Nanobody variants against an NfeD-like C-terminal domain-containing protein

The target, an NfeD-like C-terminal domain-containing protein from Gammaproteobacteria, or possibly one domain of it: MEFVEIELTQGNINNNHLYLSSVLEFFPPDSIGGSNESSLAPRVLEVHSGIASPVRTDIAGDKKIFRRRAWIGEFFEVHNLAAGDRVVIEKTGTDRYHVYPKRT

The starting binder, a nanobody of 124 residues: QVQLVESGGGLVQAGGSLRLSCAASGRTSSINNIGWFRRAPGKEREFVATILWKSGSEFYTDSVKGRFTISRDHAKNTVSLQMNSLRPEDTAVYYCAARIGKTTYVIAEKYDYWGQGTRVTVSA

This is the structural model for those sequences.
């Protein structure tokens, strides 16, 4: 089992973004796609939020977020997350990741 | 570059408690997490618990959840493992270990620095 933890900032909450920059090395380098000239990266990840069906996505290289991110706002709302709260990203299989709140 | 020293092991009856300590020294600012592992006779090291150095977030193996508590003392640069409701199957040599980097692992091969171990014996 391997995982990383992200502390949410007000910027995360305000923009409905989960910034991955502090933990980018946790993900396969070939899952990081381009920004303005990009197709998807050659490797996509299966992301399980626990609140909806899994999302298949790469990582956008400019903002360092999951490219498919529509679920983030609902995830923050369902879990009542705010700045200072923490989120865990756990690798649960080949190219499979589970995202969940760390309650403290 | 990082030195770890465990203490607090001993002999205790089932149902009892022990508190282990792990003193970290050296370049401790690079530590991602401190973990506790244990090795029972004839077995491989297994993960027990870890605490993330900066956030203080705690993670436990299922068999110790609710019985063991990991904590960090910011002033003393130490990590402690409070072990309550001890059982004979908790008998092992307990090791603290430090991981450098940003990814947290629960497998021993990913840890960079190790203490010498402290023996815990839980009698029936």
């Amino acid at each position: 089992m391997e995982f990383v933890e992200i502390e949410l900032t007000q910027g995360n909450i305000n923009n409905n973004h989960l910034y991955l920059s502090s933990v980018l090395e946790f993900f396969p380098p070939d899952s990081i796609g381009g920004s303005n000239e990009s197709s998807l990266a050659p490797r996509v990840l299966e992301v399980h939020s626990g609140i909806a069906s899994p999302v298949r996505t790469d990582i956008a290289g400019d903002k360092k977020i999951f490219r498919r991110r529509a679920w983030i706002g609902e995830f923050f709302e369902v879990h009542n997350l705010a700045a200072g709260d923490r989120v865990v990203i756990e690798k649960t299989g080949t190219d499979r990741y589970h995202v969940y709140p760390k309650r403290t | 570059q990082v030195q770890l020293v465990e203490s607090g092991g001993g002999l205790v009856q089932a149902g009892g408690s022990l508190r282990l300590s792990c003193a970290a020294s050296g370049r401790t600012s690079s530590i991602n997490n401190i973990g506790w592992f244990r090795r029972a006779p004839g077995k491989e090291r297994e993960f027990v618990a870890t605490i993330l150095w900066k956030s203080g977030s705690e993670f436990y193996t299922d068999s110790v959840k609710g019985r063991f508590t990991i904590s960090r003392d910011h002033a003393k640069n130490t990590v402690s493992l409070q072990m309550n409701s001890l059982r004979p199957e908790d008998t092992a040599v307990y090791y603290c270990a430090a991981r450098i980097g940003k990814t947290t692992y629960v497998i021993a091969e990913k840890y960079d620095y190790w203490g010498q171990g402290t023996r815990v014996t839980v009698s029936a």

The site takes in the target's strand residues Glu2 to Glu5, Arg86, Val88 and Tyr100, its helical Glu25 and Phe26, and its loop residues Met1, Ser22 and Lys102. Numbering runs sequentially along each chain and follows no antibody scheme. None of these binders has been made or assayed; structures and outcomes alike are computed. Each step modifies the parent sequence, meaning the best design up to that point.

Step 1 puts leucine in place of the binder's Lys102 and serine in place of Thr104, both in CDR3. Predicted binding is reduced. One substitution removes a charge and the other a methyl group, but neither parent nor variant has a reliable position on the target, so contacts cannot explain the result.

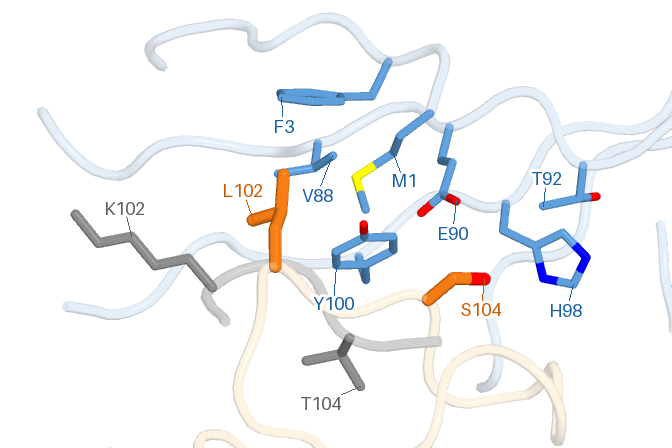
Leu102 and Ser104 near target Met1, Phe3 and Tyr100, with the old binder laid onto the new pose, old side chains gray, new ones orange and target residues blue. Each close-up shows one of several predicted models, with close polar atoms joined by dashes; a bond that most other predictions lack is treated as absent in the text.

Step 2 tries tyrosine in place of Leu52 in CDR2 and phenylalanine in place of Thr104. Relative to the parent sequence, the modelled interaction is weaker. Both add aromatic bulk, and the docking remains uncertain.

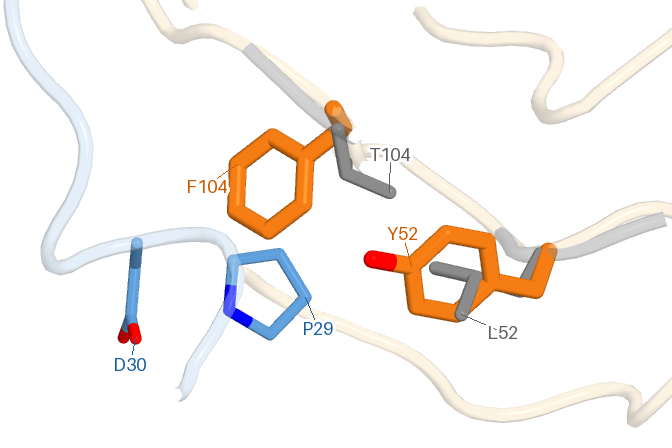
Tyr52 and Phe104 with target Pro29 and Asp30, the old binder laid onto the new pose.

Step 3 has aspartate in place of Ser57 in CDR2. The variant is expected to be less able to bind. A negative charge may be unwelcome here, though there are no dependable contacts to show why.

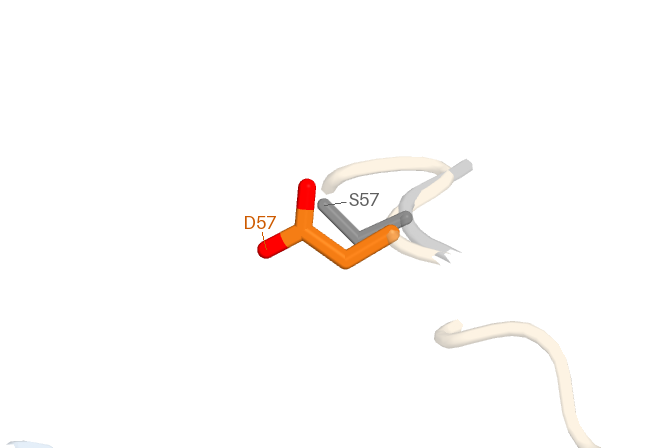
Aspartate in place of Ser57, the old binder overlaid on the new pose, with no target residue close enough to draw.

Step 4 puts tryptophan in place of Thr103 and isoleucine in place of Thr104. Computed affinity moves downward. CDR3 becomes larger and more hydrophobic without settling into a defined interface.

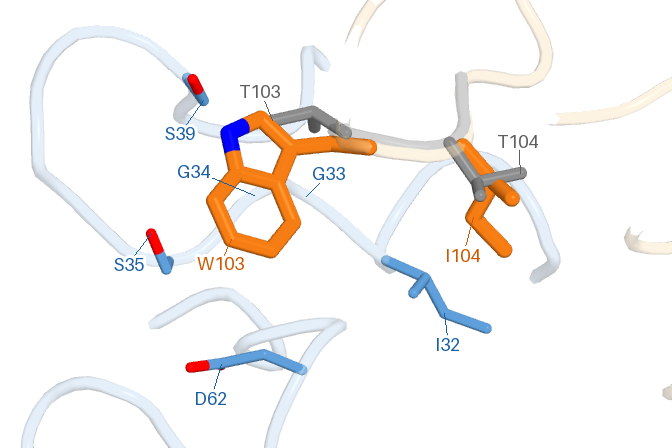
Trp103 and Ile104 with target Ile32, Gly33 and Asp62, the old binder laid onto the new pose.

Step 5 pairs aspartate in place of Glu58 in CDR2 with isoleucine in place of Thr104. Binding is predicted to fall. The pair shortens an acid and removes a hydroxyl, and again the complex is too uncertain to interpret.

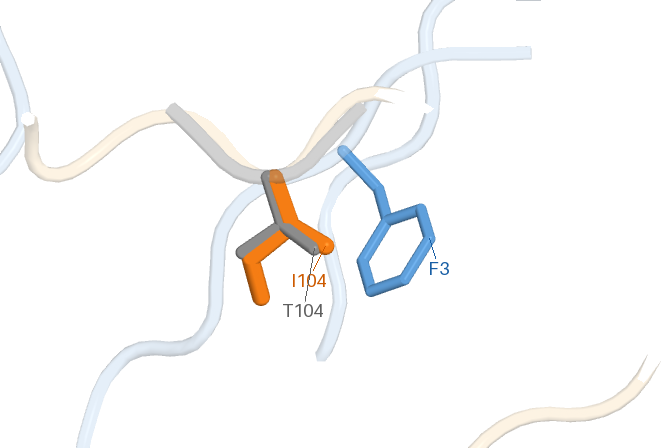
Isoleucine in place of Thr104, beside target Phe3.

Step 6 places proline where CDR2 has Phe59. This makes the modelled interaction weaker. Proline removes an aromatic ring and constrains the backbone, but no trustworthy contacts say which matters. The starting design is still the parent sequence.

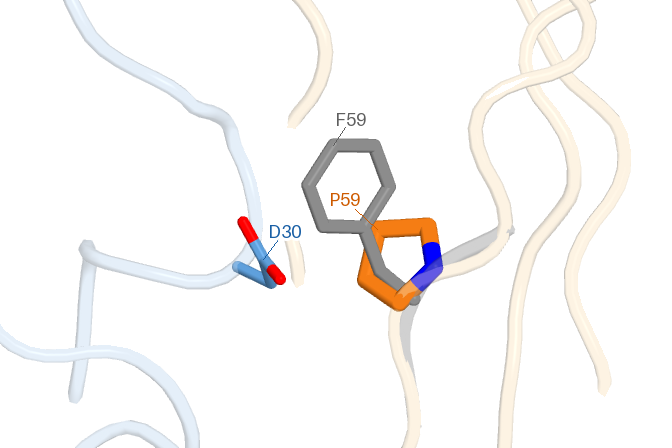
Proline in place of Phe59 near target Asp30, the old binder overlaid on the new pose.

Step 7 puts isoleucine in place of Thr103. The variant is predicted to be far better able to bind, and becomes the parent sequence. The previously unplaced binder now docks in a well-defined way, with Ile103 against target Val4 and Phe26. Both side chains are beta-branched, but isoleucine has an ethyl group where threonine has a hydroxyl. It probably covers this hydrophobic patch without the cost of burying a polar group.

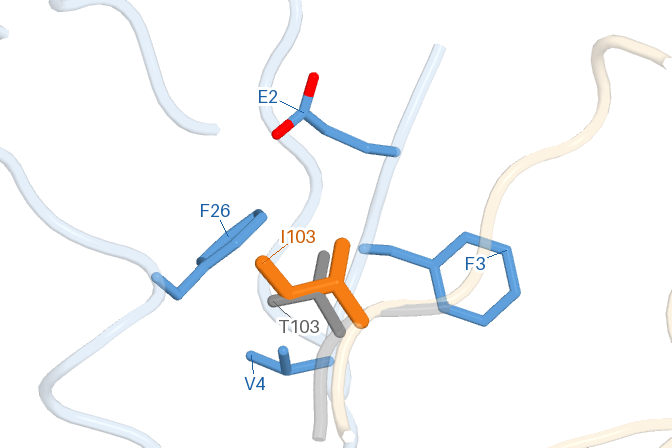
Isoleucine in place of Thr103, among target Glu2, Phe3, Val4 and Phe26.

Step 8 tries glutamate in place of Thr104. Computed affinity moves sharply downward. Thr104 rests against target Phe3, and their backbones share a hydrogen bond; with glutamate the defined docking is lost. A carboxylate plausibly sits badly beside that ring and near target Glu2.

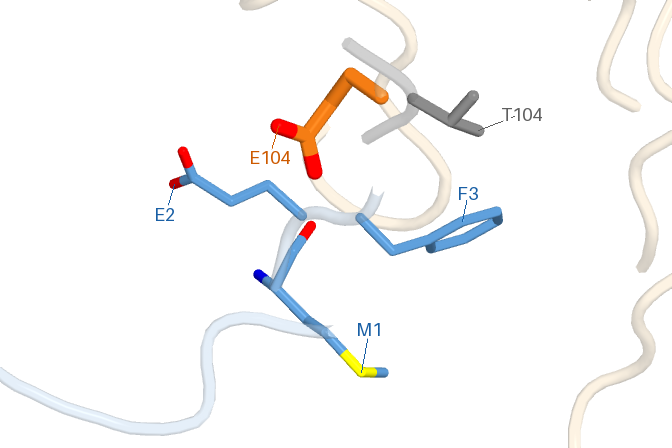
Glutamate in place of Thr104 with target Met1, Glu2 and Phe3, the variant laid onto the earlier design's pose.

Step 9 has histidine in place of Leu52 and isoleucine in place of Ser57. Predicted binding is greatly reduced. In the parent, Leu52 lies against target Phe3 and Glu5, while Ser57 hydrogen-bonds to Glu5 and touches target Lys102. The variant cannot be placed reliably. Isoleucine lacks serine's hydroxyl and histidine is more polar than leucine, so either could be responsible.

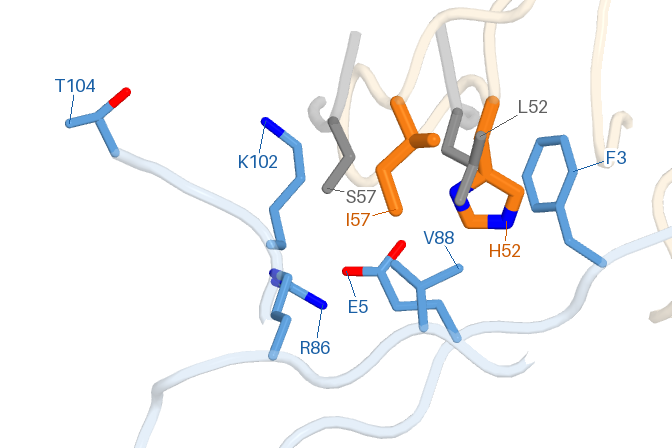
His52 and Ile57 with target Phe3, Glu5, Arg86 and Lys102.

Step 10 puts glutamate in place of Phe59 and histidine in place of Ile103. The modelled interaction is far weaker than the parent's. Phe59 had covered target Phe3, Val88 and Lys102, and Ile103 the patch at Val4 and Phe26. Docking becomes uncertain, presumably because polar groups replace hydrophobic anchors, though the two effects cannot be separated.

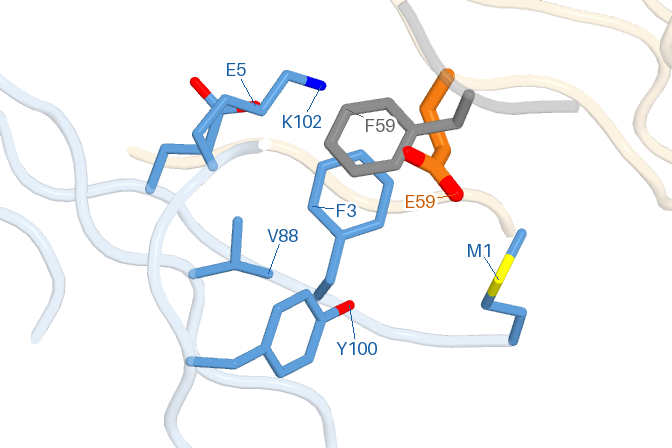
Glutamate in place of Phe59, with target Phe3, Val88, Tyr100 and Lys102.

Step 11 brings tyrosine in place of Phe59 and arginine in place of the binder's Lys102. This variant is expected to be better able to bind, and both substitutions carry forward. Tyr59 keeps the contacts with target Phe3 and Lys102, loses Val88 and gains a hydrogen bond to Glu5. The binder's lysine had leaned on target Glu25, whereas arginine only grazes Val4, Ser22, Val23 and Glu25. The new hydrogen bond may help, but neither change is tested alone.

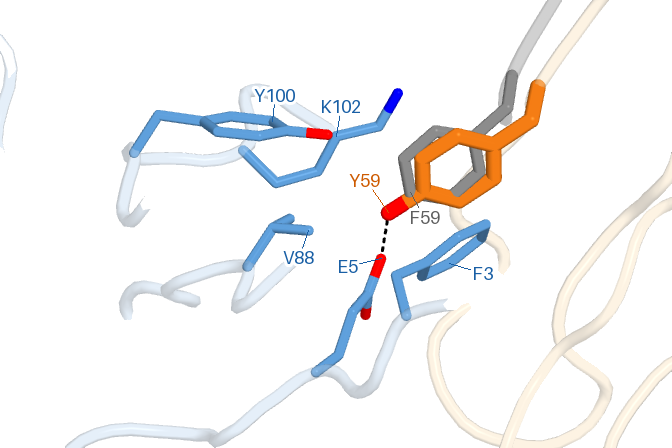
Tyrosine in place of Phe59, with target Phe3, Glu5, Val88 and Lys102.

Step 12 tries glycine in place of Ser57 and asparagine in place of Tyr105 in CDR3. Predicted affinity moves downward. Glycine gives up serine's hydrogen bond and scarcely reaches target Glu5 and Lys102. Asn105 keeps tyrosine's contact with target Glu2 and adds a hydrogen bond to it, and Ile103 now meets Glu2 too. The loss in CDR2 may outweigh these gains.

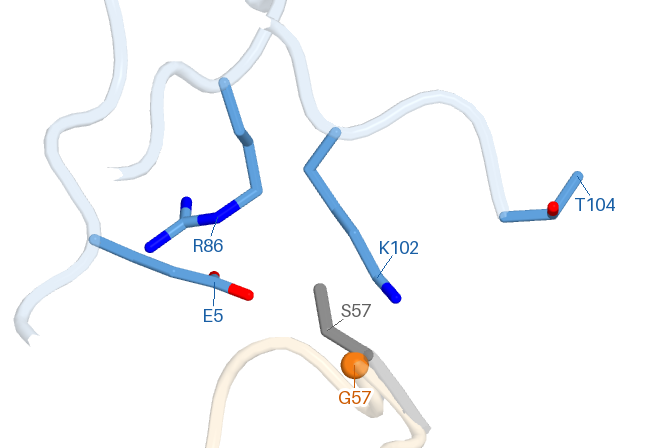
Glycine in place of Ser57, with target Glu5, Arg86 and Lys102.

Step 13 combines phenylalanine in place of Tyr59, threonine in place of Arg102 and valine in place of Thr104. Computed binding is about unchanged, and the parent sequence stays. Phe59 trades the bond to target Glu5 for contact with Val88, while Thr102 replaces arginine's glancing contacts with a hydrogen bond to target Glu25. Val104 preserves both the backbone bond and the packing with target Phe3, suggesting that threonine's hydroxyl is dispensable there.

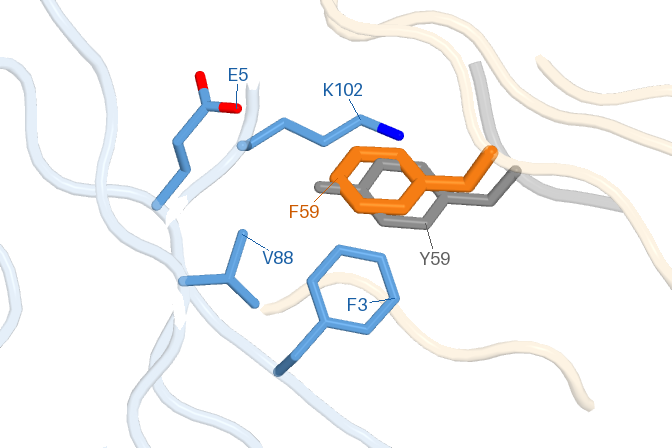
Phenylalanine in place of Tyr59, with target Phe3, Glu5, Val88 and Lys102.

Step 14 puts phenylalanine in place of Tyr59 and glutamate in place of Ile107 in CDR3. The modelled interaction is stronger, and this becomes the parent sequence. Phe59 again exchanges the bond to target Glu5 for Val88. Ile107 had no consistent partner, whereas Glu107 hydrogen-bonds to the backbone of target Met1. An acid may suit the chain's amino end, although its contribution is not isolated.

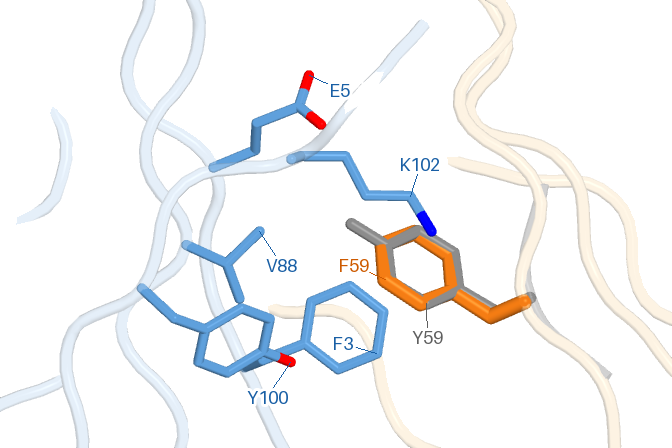
Phenylalanine in place of Tyr59, among target Phe3, Glu5, Val88, Tyr100 and Lys102.

Step 15 has isoleucine in place of Arg102. The variant is predicted to be about as able to bind, and arginine is retained. In this parent Arg102 rests on target Val23. Isoleucine touches both Val23 and Glu25, but its neighbour Ile103 loses contact with Glu25. Binder position 102 appears to tolerate quite different chemistries.

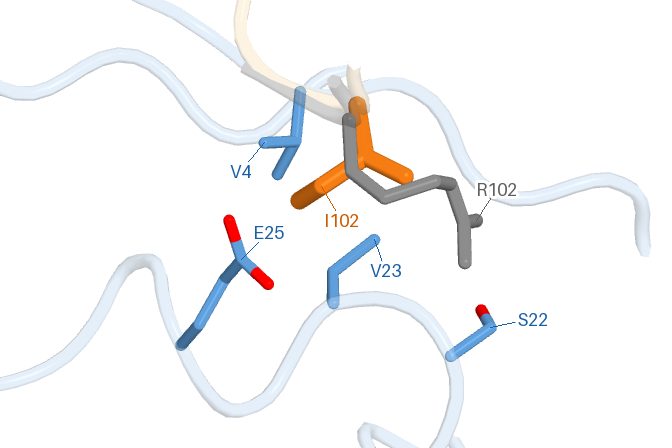
Isoleucine in place of Arg102, with target Val4, Ser22, Val23 and Glu25.

Step 16 puts lysine in place of Leu52, arginine in place of Ser55 and tyrosine in place of Phe59, all in CDR2. Computed affinity drops steeply. In the parent, Leu52 touches target Glu5, Ser55 hydrogen-bonds to Glu5 and lies against Arg86, and Phe59 covers Phe3, Val88 and Lys102. The variant has no dependable docking. Since Tyr59 was accommodated earlier, the long cations are likelier causes, perhaps through crowding or repulsion from target Arg86 and Lys102.

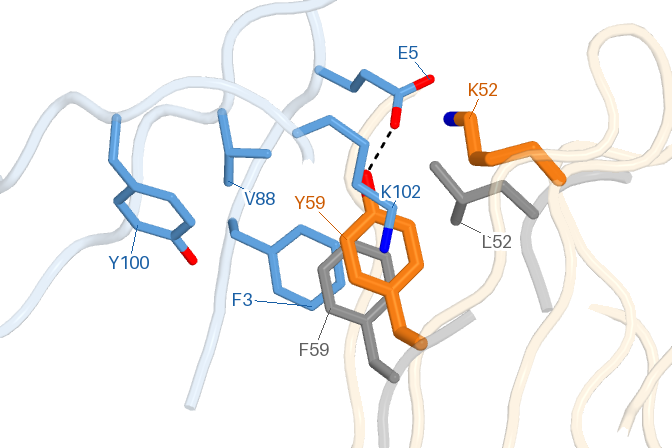
Lys52 and Tyr59 with target Phe3, Glu5, Val88 and Lys102.

Step 17 tries aspartate in place of Glu58 and arginine in place of Tyr105. Predicted binding is greatly reduced. Glu58 had a backbone hydrogen bond with target Lys102, and Tyr105 lay against target Glu2; neither replacement holds a lasting contact. The binder shifts, and Ile103 loses target Glu25. Which substitution drives the shift is unclear.

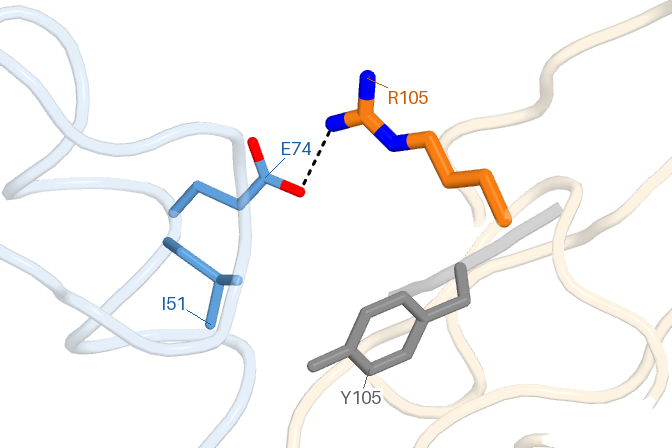
Arginine in place of Tyr105 with target Ile51 and Glu74, the old binder laid onto the new pose.

Step 18 brings glutamine in place of Glu58, alanine in place of Thr104 and serine in place of Tyr105. Relative to the parent sequence, the modelled interaction is stronger, and all three are kept. Gln58 preserves the backbone bond with target Lys102, and Ala104 the backbone bond and packing with target Phe3. Ser105 gives up tyrosine's contact with target Glu2 and hydrogen-bonds to the backbone of Met1. Glu2 now forms a salt bridge with binder Arg99 and touches Ile103. Smaller side chains may let CDR3 settle closer, though no single substitution can be credited.

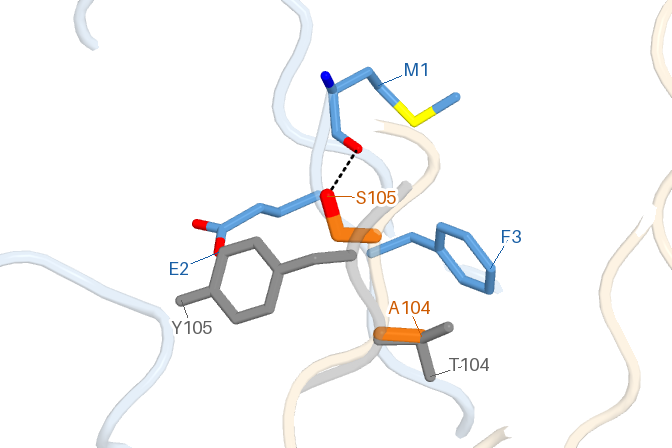
Ala104 and Ser105 with target Met1, Glu2 and Phe3.

The best design overall comes from step 18 and is predicted to bind far better than the start, with a confidently modelled interface. It carries the new residues Gln58, Arg102, Ile103, Ala104, Ser105 and Glu107.

Its sequence: QVQLVESGGGLVQAGGSLRLSCAASGRTSSINNIGWFRRAPGKEREFVATILWKSGSQFYTDSVKGRFTISRDHAKNTVSLQMNSLRPEDTAVYYCAARIGRIASVEAEKYDYWGQGTRVTVSA

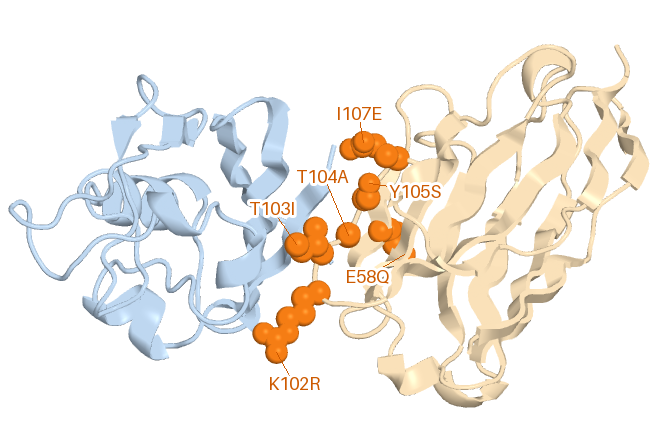
The whole final complex, target pale blue and binder pale orange, with side chains that differ from the start as orange spheres.

The predictions favor a binder that holds the target's first few residues with both CDR2 and CDR3. The clearest preference is for aliphatic isoleucine at binder position 103, against target Val4 and Phe26. Nearby, a small uncharged residue at 104 and Val106 pair their backbones with target Phe3 and Met1 respectively, Ser105 and Glu107 hydrogen-bond to the Met1 backbone, and Arg99 meets the charge of Glu2. Binder position 102 is permissive. In CDR2, the favored set is an aromatic ring at 59 over target Phe3, leucine at 52, serines at 55 and 57 bonded to target Glu5, and glutamine or glutamate at 58.

The predictions disfavor glutamate at 104, aspartate at 57 and proline at 59. On the weaker evidence of combined substitutions, they also argue against histidine at 52 or 103, glutamate at 59, aspartate at 58, loss of the hydroxyl at 57, and long cations at 52, 55 or 105, despite the acidic target residues nearby.